A largely greasy protein surface poses a problem of fit: nonpolar side chains must cover it without crowding one another, and any polar group buried along the way needs a partner. The site considered here, on a cyclic nucleotide-binding domain-containing protein from Fusobacteriaceae, consisted mostly of helices and loops rich in leucine, isoleucine and phenylalanine. The binder was a three-helix miniprotein of 66 residues. Every structure and every verdict below came from computation, and no affinity was measured.

Target sequence: MNMIFLNKNDRHYLDGKFYIIKKGKIISRDILENGKILTYENYLTSGEIIGNFFSFLTLKDIYIPDIDIEVEALEDDTVLEEFNFNSNILTDDNFISKIITHLAKKTLIKFFYQLYDTQGYILSILKLYNNDTGFISKKEINYENFNISKSQFYLVLSKLKKEKYILDDSDGIYLNLKKIDTYLSSL

Starting binder sequence: SDSPLEMLLDVVAKILKRSGDPTKLRELAFQAQKLKDARRRLKSGSSEEIIPELFDAYYRIVMLVN

Predicted starting complex, target first:
Amino acid sequence: MNMIFLNKNDRHYLDGKFYIIKKGKIISRDILENGKILTYENYLTSGEIIGNFFSFLTLKDIYIPDIDIEVEALEDDTVLEEFNFNSNILTDDNFISKIITHLAKKTLIKFFYQLYDTQGYILSILKLYNNDTGFISKKEINYENFNISKSQFYLVLSKLKKEKYILDDSDGIYLNLKKIDTYLSSL
Amino acid sequence: SDSPLEMLLDVVAKILKRSGDPTKLRELAFQAQKLKDARRRLKSGSSEEIIPELFDAYYRIVMLVN
Repeated sequence: MNMIFLNKNDRHYLDGKFYIIKKGKIISRDILENGKILTYENYLTSGEIIGNFFSFLTLKDIYIPDIDIEVEALEDDTVLEEFNFNSNILTDDNFISKIITHLAKKTLIKFFYQLYDTQGYILSILKLYNNDTGFISKKEINYENFNISKSQFYLVLSKLKKEKYILDDSDGIYLNLKKIDTYLSSL
Repeated sequence: SDSPLEMLLDVVAKILKRSGDPTKLRELAFQAQKLKDARRRLKSGSSEEIIPELFDAYYRIVMLVN
């Protein structure tokens, strides 16, 4: 049972282990076999478990690609504790539903990248993470979470604002979810 | 269970309909039903045996588009 103590901007390679965040905030980055780095979420915080959840797919002779995970602390005094699964957590519907939701989000982003033009890709990710509120605060907008270049991201955002898929306000971005849904259904 | 999983199933169906492969569409329907049934049994307090079935169904759905 190892505890890992991180200060802001410190990085930690998970090395195939799972951790629970006891305190603080982190960004989790997947490192693919070709060295590319993908991010999927703004941040994770206390109570959340981090690790390669695709490893659950090896239970029945299913091949799992190697995915390395690196975390970066967003706050001083960030604390991670090595997490070991037990039969109680593995039969907990709430926990298993969270794992399935997590896997589905990562899989969807790969498919959006494959299926859509850059506009559809960005709109799909905006919707995926902000469907309930239709709002993204300015502090939480990070082009890295879309796995595209900074210039391409902001060029497309400018187009989306002009075409009224989004409203860029002083506090953040508001999504025109009805217009977005109509566009995505046409693709 | 949630919006992302339902969205994933819809996206896979859309991809498979474009390819026009009725065998893969039939397989999607089968695996999606297995996934839904496994989730329902898990919510009713079922055993650990359901977890491998759940993840197997999920994986087979994802592999249909590869």

In the starting model, the binder's first helix lay along the target from Ile100 to Leu115. Its second helix touched target Asp93 and Ile96, and its third reached both the helical surface and the loop around target Leu57. Each variant was built on the best design so far, called the parent, and compared with it. Mutations always refer to the binder.

The first variant combined p.Arg18Met with p.Glu48Arg and was predicted to bind far worse. In the parent, Arg18 on the binder's first helix hydrogen-bonded to the backbone of target Leu187, while the binder's loop residue Glu48 rested against target Thr91. Methionine cannot donate such a bond, and the loop mutation reversed a charge. Either could have mattered, but the variant could not be placed on the target with confidence, so its contacts offered no guidance.

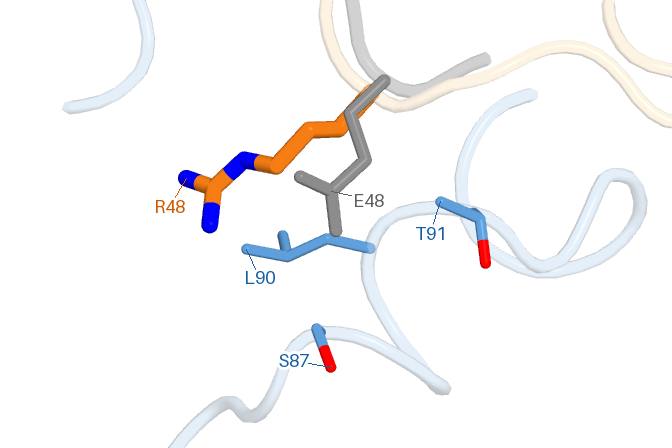
The p.Glu48Arg site with target Ser87, Leu90 and Thr91; in the close-ups, the old side chain is gray, the new one orange and the target's residues blue. Dashes in these pictures mark polar contacts in a single prediction; the text goes by what most predictions agree on, which may be fewer bonds.

With p.Ser46Pro alone, predicted binding was also much worse. Ser46, in the loop between the binder's second and third helices, had no persistent contact with the target, whereas proline packed against target Thr91. That added contact did not explain the result. Proline restricts the backbone and removes an amide hydrogen, so the cost may have lain in the shape of the loop.

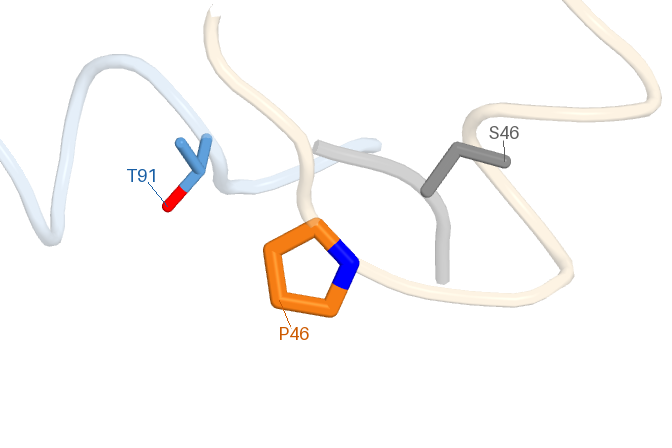
The p.Ser46Pro mutation beside target Thr91.

Pairing p.Ser46Pro with p.Ile51Val gave a variant that was predicted to bind better. Proline again met target Thr91, and valine, on the binder's third helix, kept the contact that isoleucine had made with target Ile96. Further along, binder Tyr58 gained target Ile100, while binder Phe55 lost target Leu103. Since proline alone had fared badly, valine made the difference in this background, perhaps because its smaller side chain let the helix settle beside the stiffened loop. Valine was never tested alone. Both mutations were carried forward in the new parent.

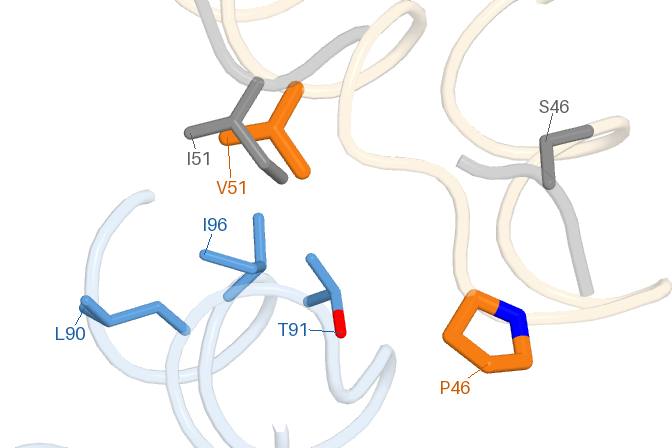
The p.Ile51Val and p.Ser46Pro mutations with target Leu90, Thr91 and Ile96.

Next came p.Tyr58Gln, which was predicted to bind far worse. Tyr58, on the binder's third helix, had packed against target Ile100 and Leu103 and hydrogen-bonded to Thr107 and to the backbone of Leu103 and Ala104. Tyrosine suits such a spot because its ring covers nonpolar surface while holding a hydroxyl in a fixed direction. Glutamine is shorter and more flexible, and it probably could not do both jobs. No reliable bound arrangement emerged.

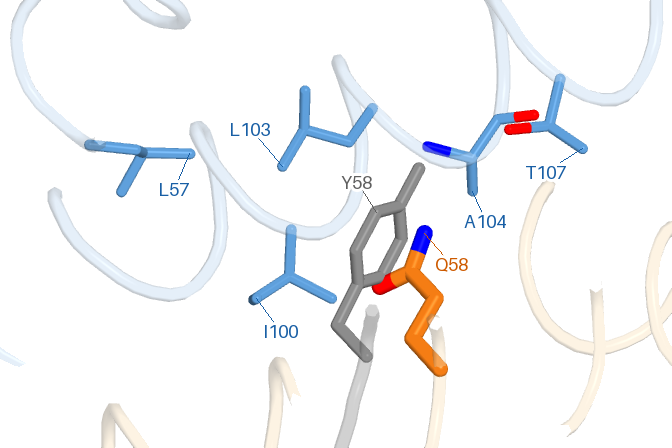
The p.Tyr58Gln mutation among target Leu57, Ile100, Leu103, Ala104 and Thr107.

A variant carrying p.Asp2Asn and p.Leu54Met was likewise predicted to bind much worse. Asp2, near the binder's amino terminus, had sat close to the like charge of target Asp132, and Leu54, on the third helix, had packed against target Ile96 and Ile100. Neutralizing the aspartate should ease repulsion, whereas flexible methionine might fill leucine's place less snugly. With both changed and the docking uncertain, neither effect could be isolated.

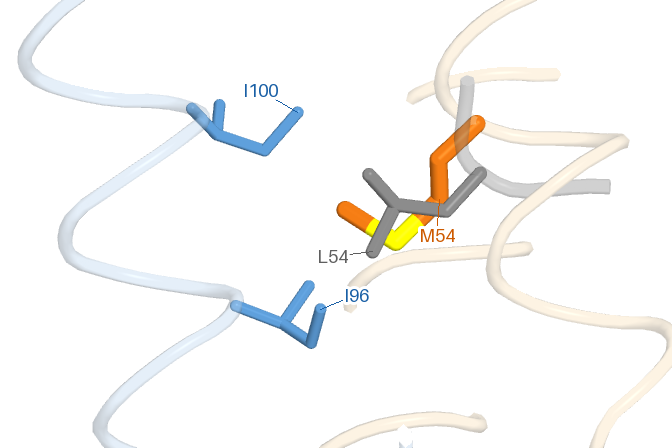
The p.Leu54Met mutation facing target Ile96 and Ile100.

The combination of p.Leu8Phe and p.Tyr58Asn made predicted binding far worse. Leu8, on the binder's first helix, had nestled among target Ala104, Thr107, Leu108 and Phe111, where a phenyl ring might be too bulky. Asparagine at binder position 58 removed the same aromatic ring that glutamine had. The model gave no dependable complex, and because losing the tyrosine might have been enough, it said little about phenylalanine at position 8.

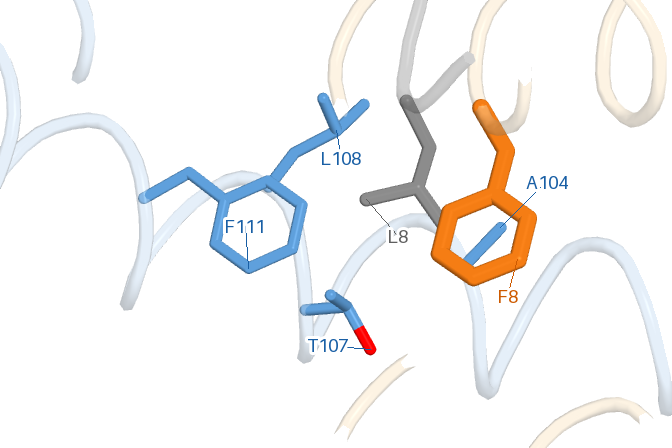
The p.Leu8Phe mutation with target Ala104, Thr107, Leu108 and Phe111.

The p.Val12Ala variant was predicted to bind worse. Valine on the binder's first helix had packed against target Phe111, which alanine only grazed. Binder Lys14 also lost its hydrogen bonds to the backbone of target Leu184 and Leu187, and binder Tyr58 lost contact with target Ile100. These wider changes suggested that valine's bulk helped to seat the whole helix.

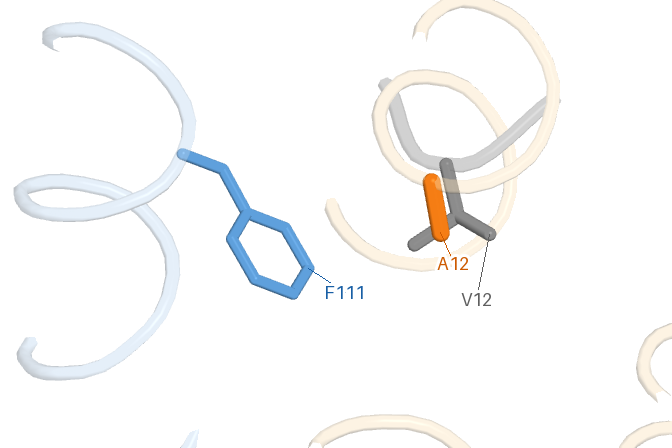
The p.Val12Ala mutation next to target Phe111.

For p.Met7Ala, on the same helix, the prediction was again worse binding. Methionine had spanned target Leu108 and Phe112, but alanine reached only Leu108. Although alanine favors helices, its lone methyl group apparently left useful aromatic surface uncovered.

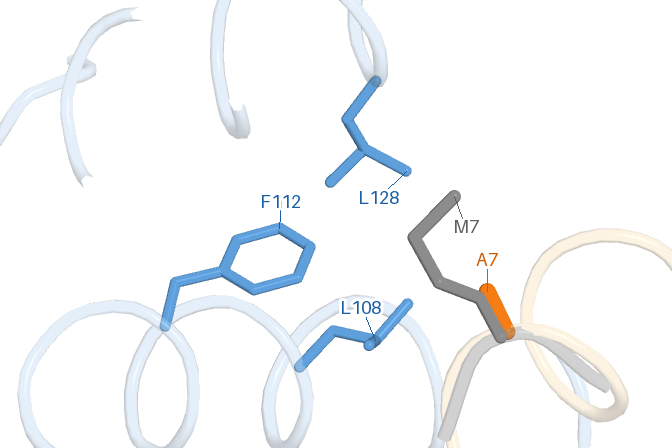
The p.Met7Ala mutation with target Leu108, Phe112 and Leu128.

The mutation p.Tyr59Leu, on the binder's third helix, was predicted to bind better. In the parent, the tyrosine lay against Leu59 and Ile62 of the target's loop. Leucine kept the contact with target Leu59 and exchanged Ile62 for target Leu57 and Ile64. A branched aliphatic side chain plausibly fitted this aliphatic cluster more closely, with no hydroxyl to accommodate. This variant became the parent, now carrying p.Ser46Pro, p.Ile51Val and p.Tyr59Leu.

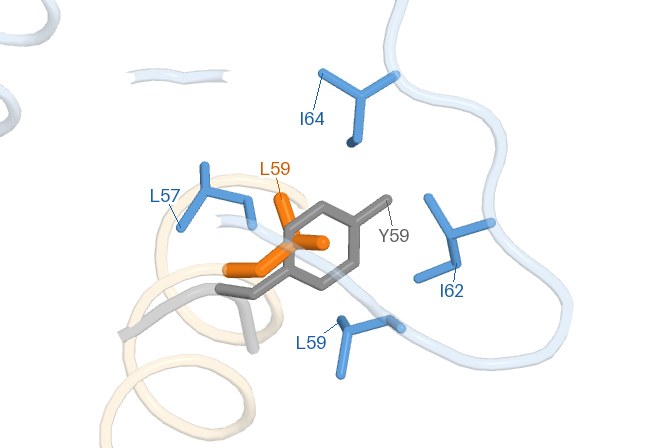
The p.Tyr59Leu mutation beside target Leu57, Leu59, Ile62 and Ile64.

Together, p.Glu27Gln and p.Leu42Ile, both on the binder's second helix, were predicted to bind worse. Neither residue at position 27 made lasting contact with the target. Leu42 had touched target Asp93 and Ile96, while isoleucine retained only Asp93. Binder Leu54 also lost target Ile96, and binder Tyr58 lost target Ala104. New contacts, including a salt bridge from binder Arg39 to target Asp93, evidently did not compensate. Poorer coverage of Ile96 was a plausible cause, though the pairing left this unproven.

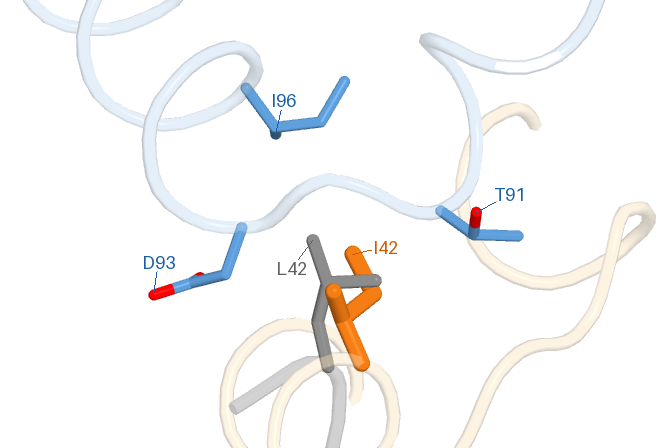
The p.Leu42Ile mutation with target Thr91, Asp93 and Ile96.

Predicted binding was far worse with p.Arg18Gln and p.Lys43Leu. Binder Arg18 had packed on target Leu115 and hydrogen-bonded to the backbone of Leu115 and Leu187; the shorter glutamine made neither bond and scarcely reached Leu115. On the binder's second helix, leucine still touched target Asp93, but without lysine's complementary charge. Both mutations thus removed a positive group from a suitable setting, and their costs could not be separated.

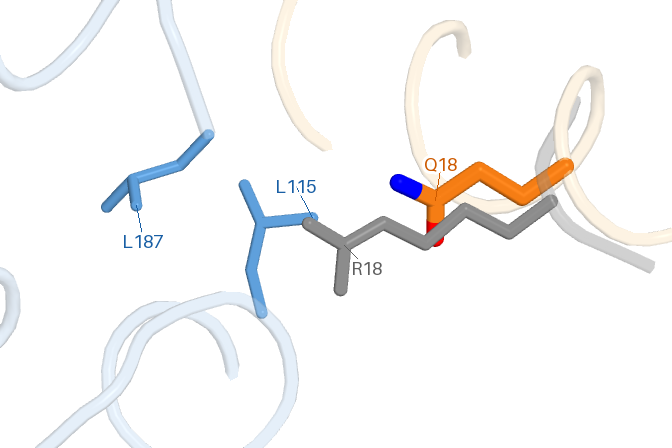
The p.Arg18Gln mutation near target Leu115 and Leu187.

On the current parent, p.Tyr58Gln was once more predicted to bind far worse. This time the variant's contacts could be read. Glutamine hydrogen-bonded to the backbone of target Ile100, but gave up tyrosine's packing on target Leu57, Leu103 and Ala104, along with its bonds to Thr107 and the nearby backbone. Binder Lys14 and Arg18 also lost interactions with target Leu115. A new hydrogen bond seemed a poor substitute for the ring and hydroxyl together.

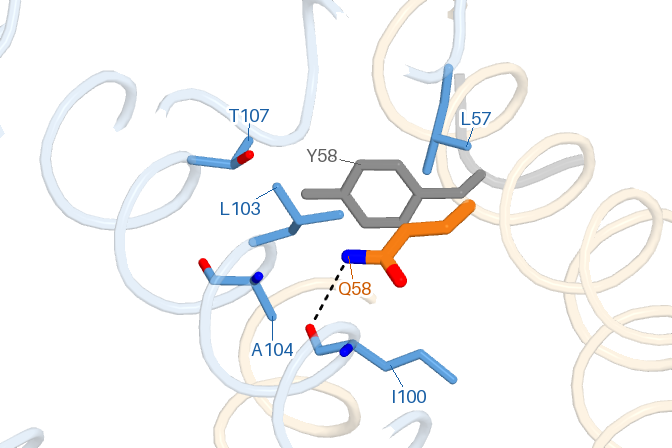
The p.Tyr58Gln mutation in the parent carrying p.Tyr59Leu, with target Leu57, Ile100, Leu103, Ala104 and Thr107.

When p.Leu42Ile was joined by p.Pro52Arg, the variant was predicted to bind worse. Position 52, on the binder's third helix, stayed clear of the target with either residue. Isoleucine again lost target Ile96, and binder Leu54 came away from both Ile96 and Ile100. The recurring pattern suggested that branching close to the backbone suited position 42 poorly, although isoleucine was never tested by itself.

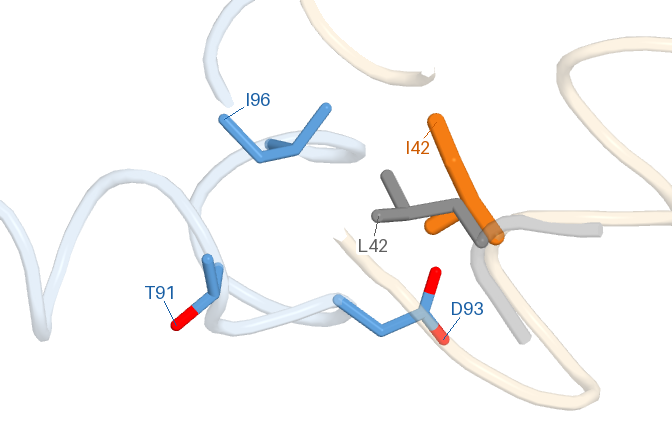
The p.Leu42Ile mutation alongside target Thr91, Asp93 and Ile96.

The single mutation p.Leu54Phe was predicted to bind worse. Leucine had bridged target Ile96 and Ile100, while phenylalanine touched only Ile100. Some contacts appeared elsewhere, but binder Pro4, Leu8 and Leu42 lost target Thr101, Ala104 and Asp93, respectively. The larger, flat ring probably shifted the binder on its site.

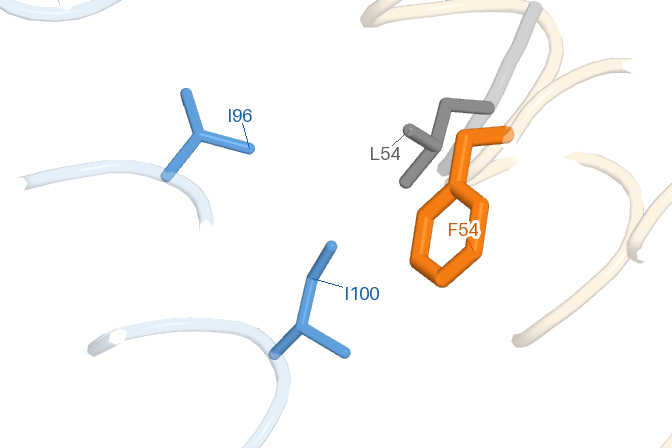
The p.Leu54Phe mutation against target Ile96 and Ile100.

A variant with p.Ser47Thr and p.Pro52Arg was predicted to bind much worse. The binder's loop residue Ser47 had brushed target Thr91, whereas threonine made no steady contact, and Arg52 again made none. Binder Leu54 lost target Ile96, and binder Tyr58 lost target Leu57. These changes hardly explained so large a decline; altered geometry where the loop entered the third helix was one possibility.

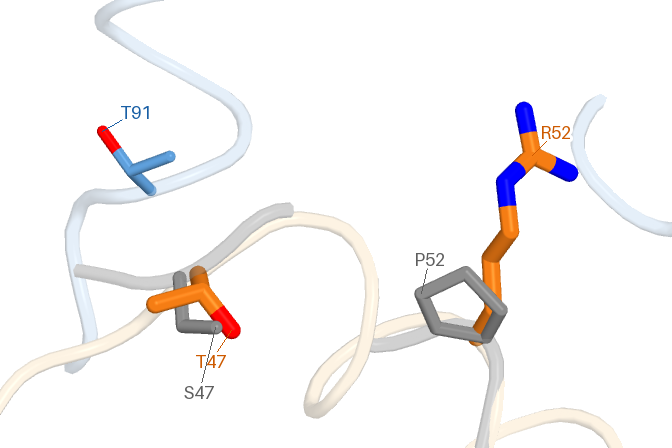
The p.Ser47Thr and p.Pro52Arg mutations, drawn with target Thr91.

The best design overall therefore carried p.Ser46Pro, p.Ile51Val and p.Tyr59Leu. It was predicted to bind far better than the starting design, and its interface was modelled with confidence.

Final binder sequence: SDSPLEMLLDVVAKILKRSGDPTKLRELAFQAQKLKDARRRLKSGPSEEIVPELFDAYLRIVMLVN

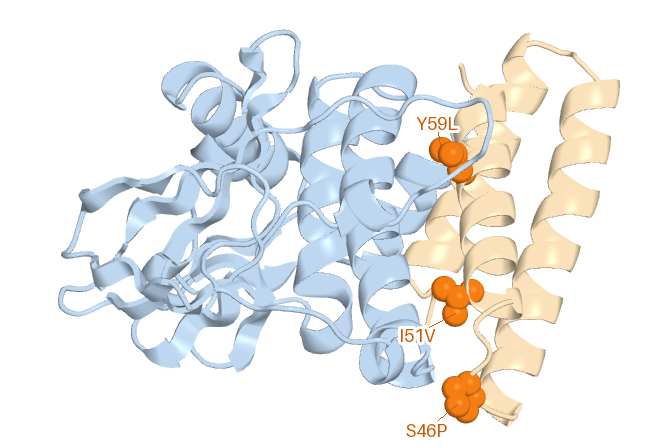
The whole final complex, with the target pale blue, the binder pale orange and the side chains that differ from the start shown as orange spheres.

For this target, the predictions favored closely fitted nonpolar side chains supported by well-placed polar groups. On the binder's first helix, Met7, Leu8, Val11 and Val12 covered the patch formed by target Leu108, Phe111 and Phe112, while Lys14 and Arg18 reached backbone groups near the target's carboxyl terminus. Binder Leu42, Val51, Leu54 and Phe55 enclosed target Ile96, with the latter two extending to Ile100. Binder position 58 favored tyrosine, offering a ring for target Leu103 and Ala104 and a hydroxyl for Thr107, whereas position 59 favored leucine against the target's aliphatic loop. Proline at binder position 46 was favored only in company with Val51.

The predictions argued against alanine at binder positions 7 and 12, a polar amide at 58 and an aromatic ring at 54. Less certainly, because these changes came only in pairs, they discouraged replacing Arg18, putting isoleucine at 42 or putting arginine at 52.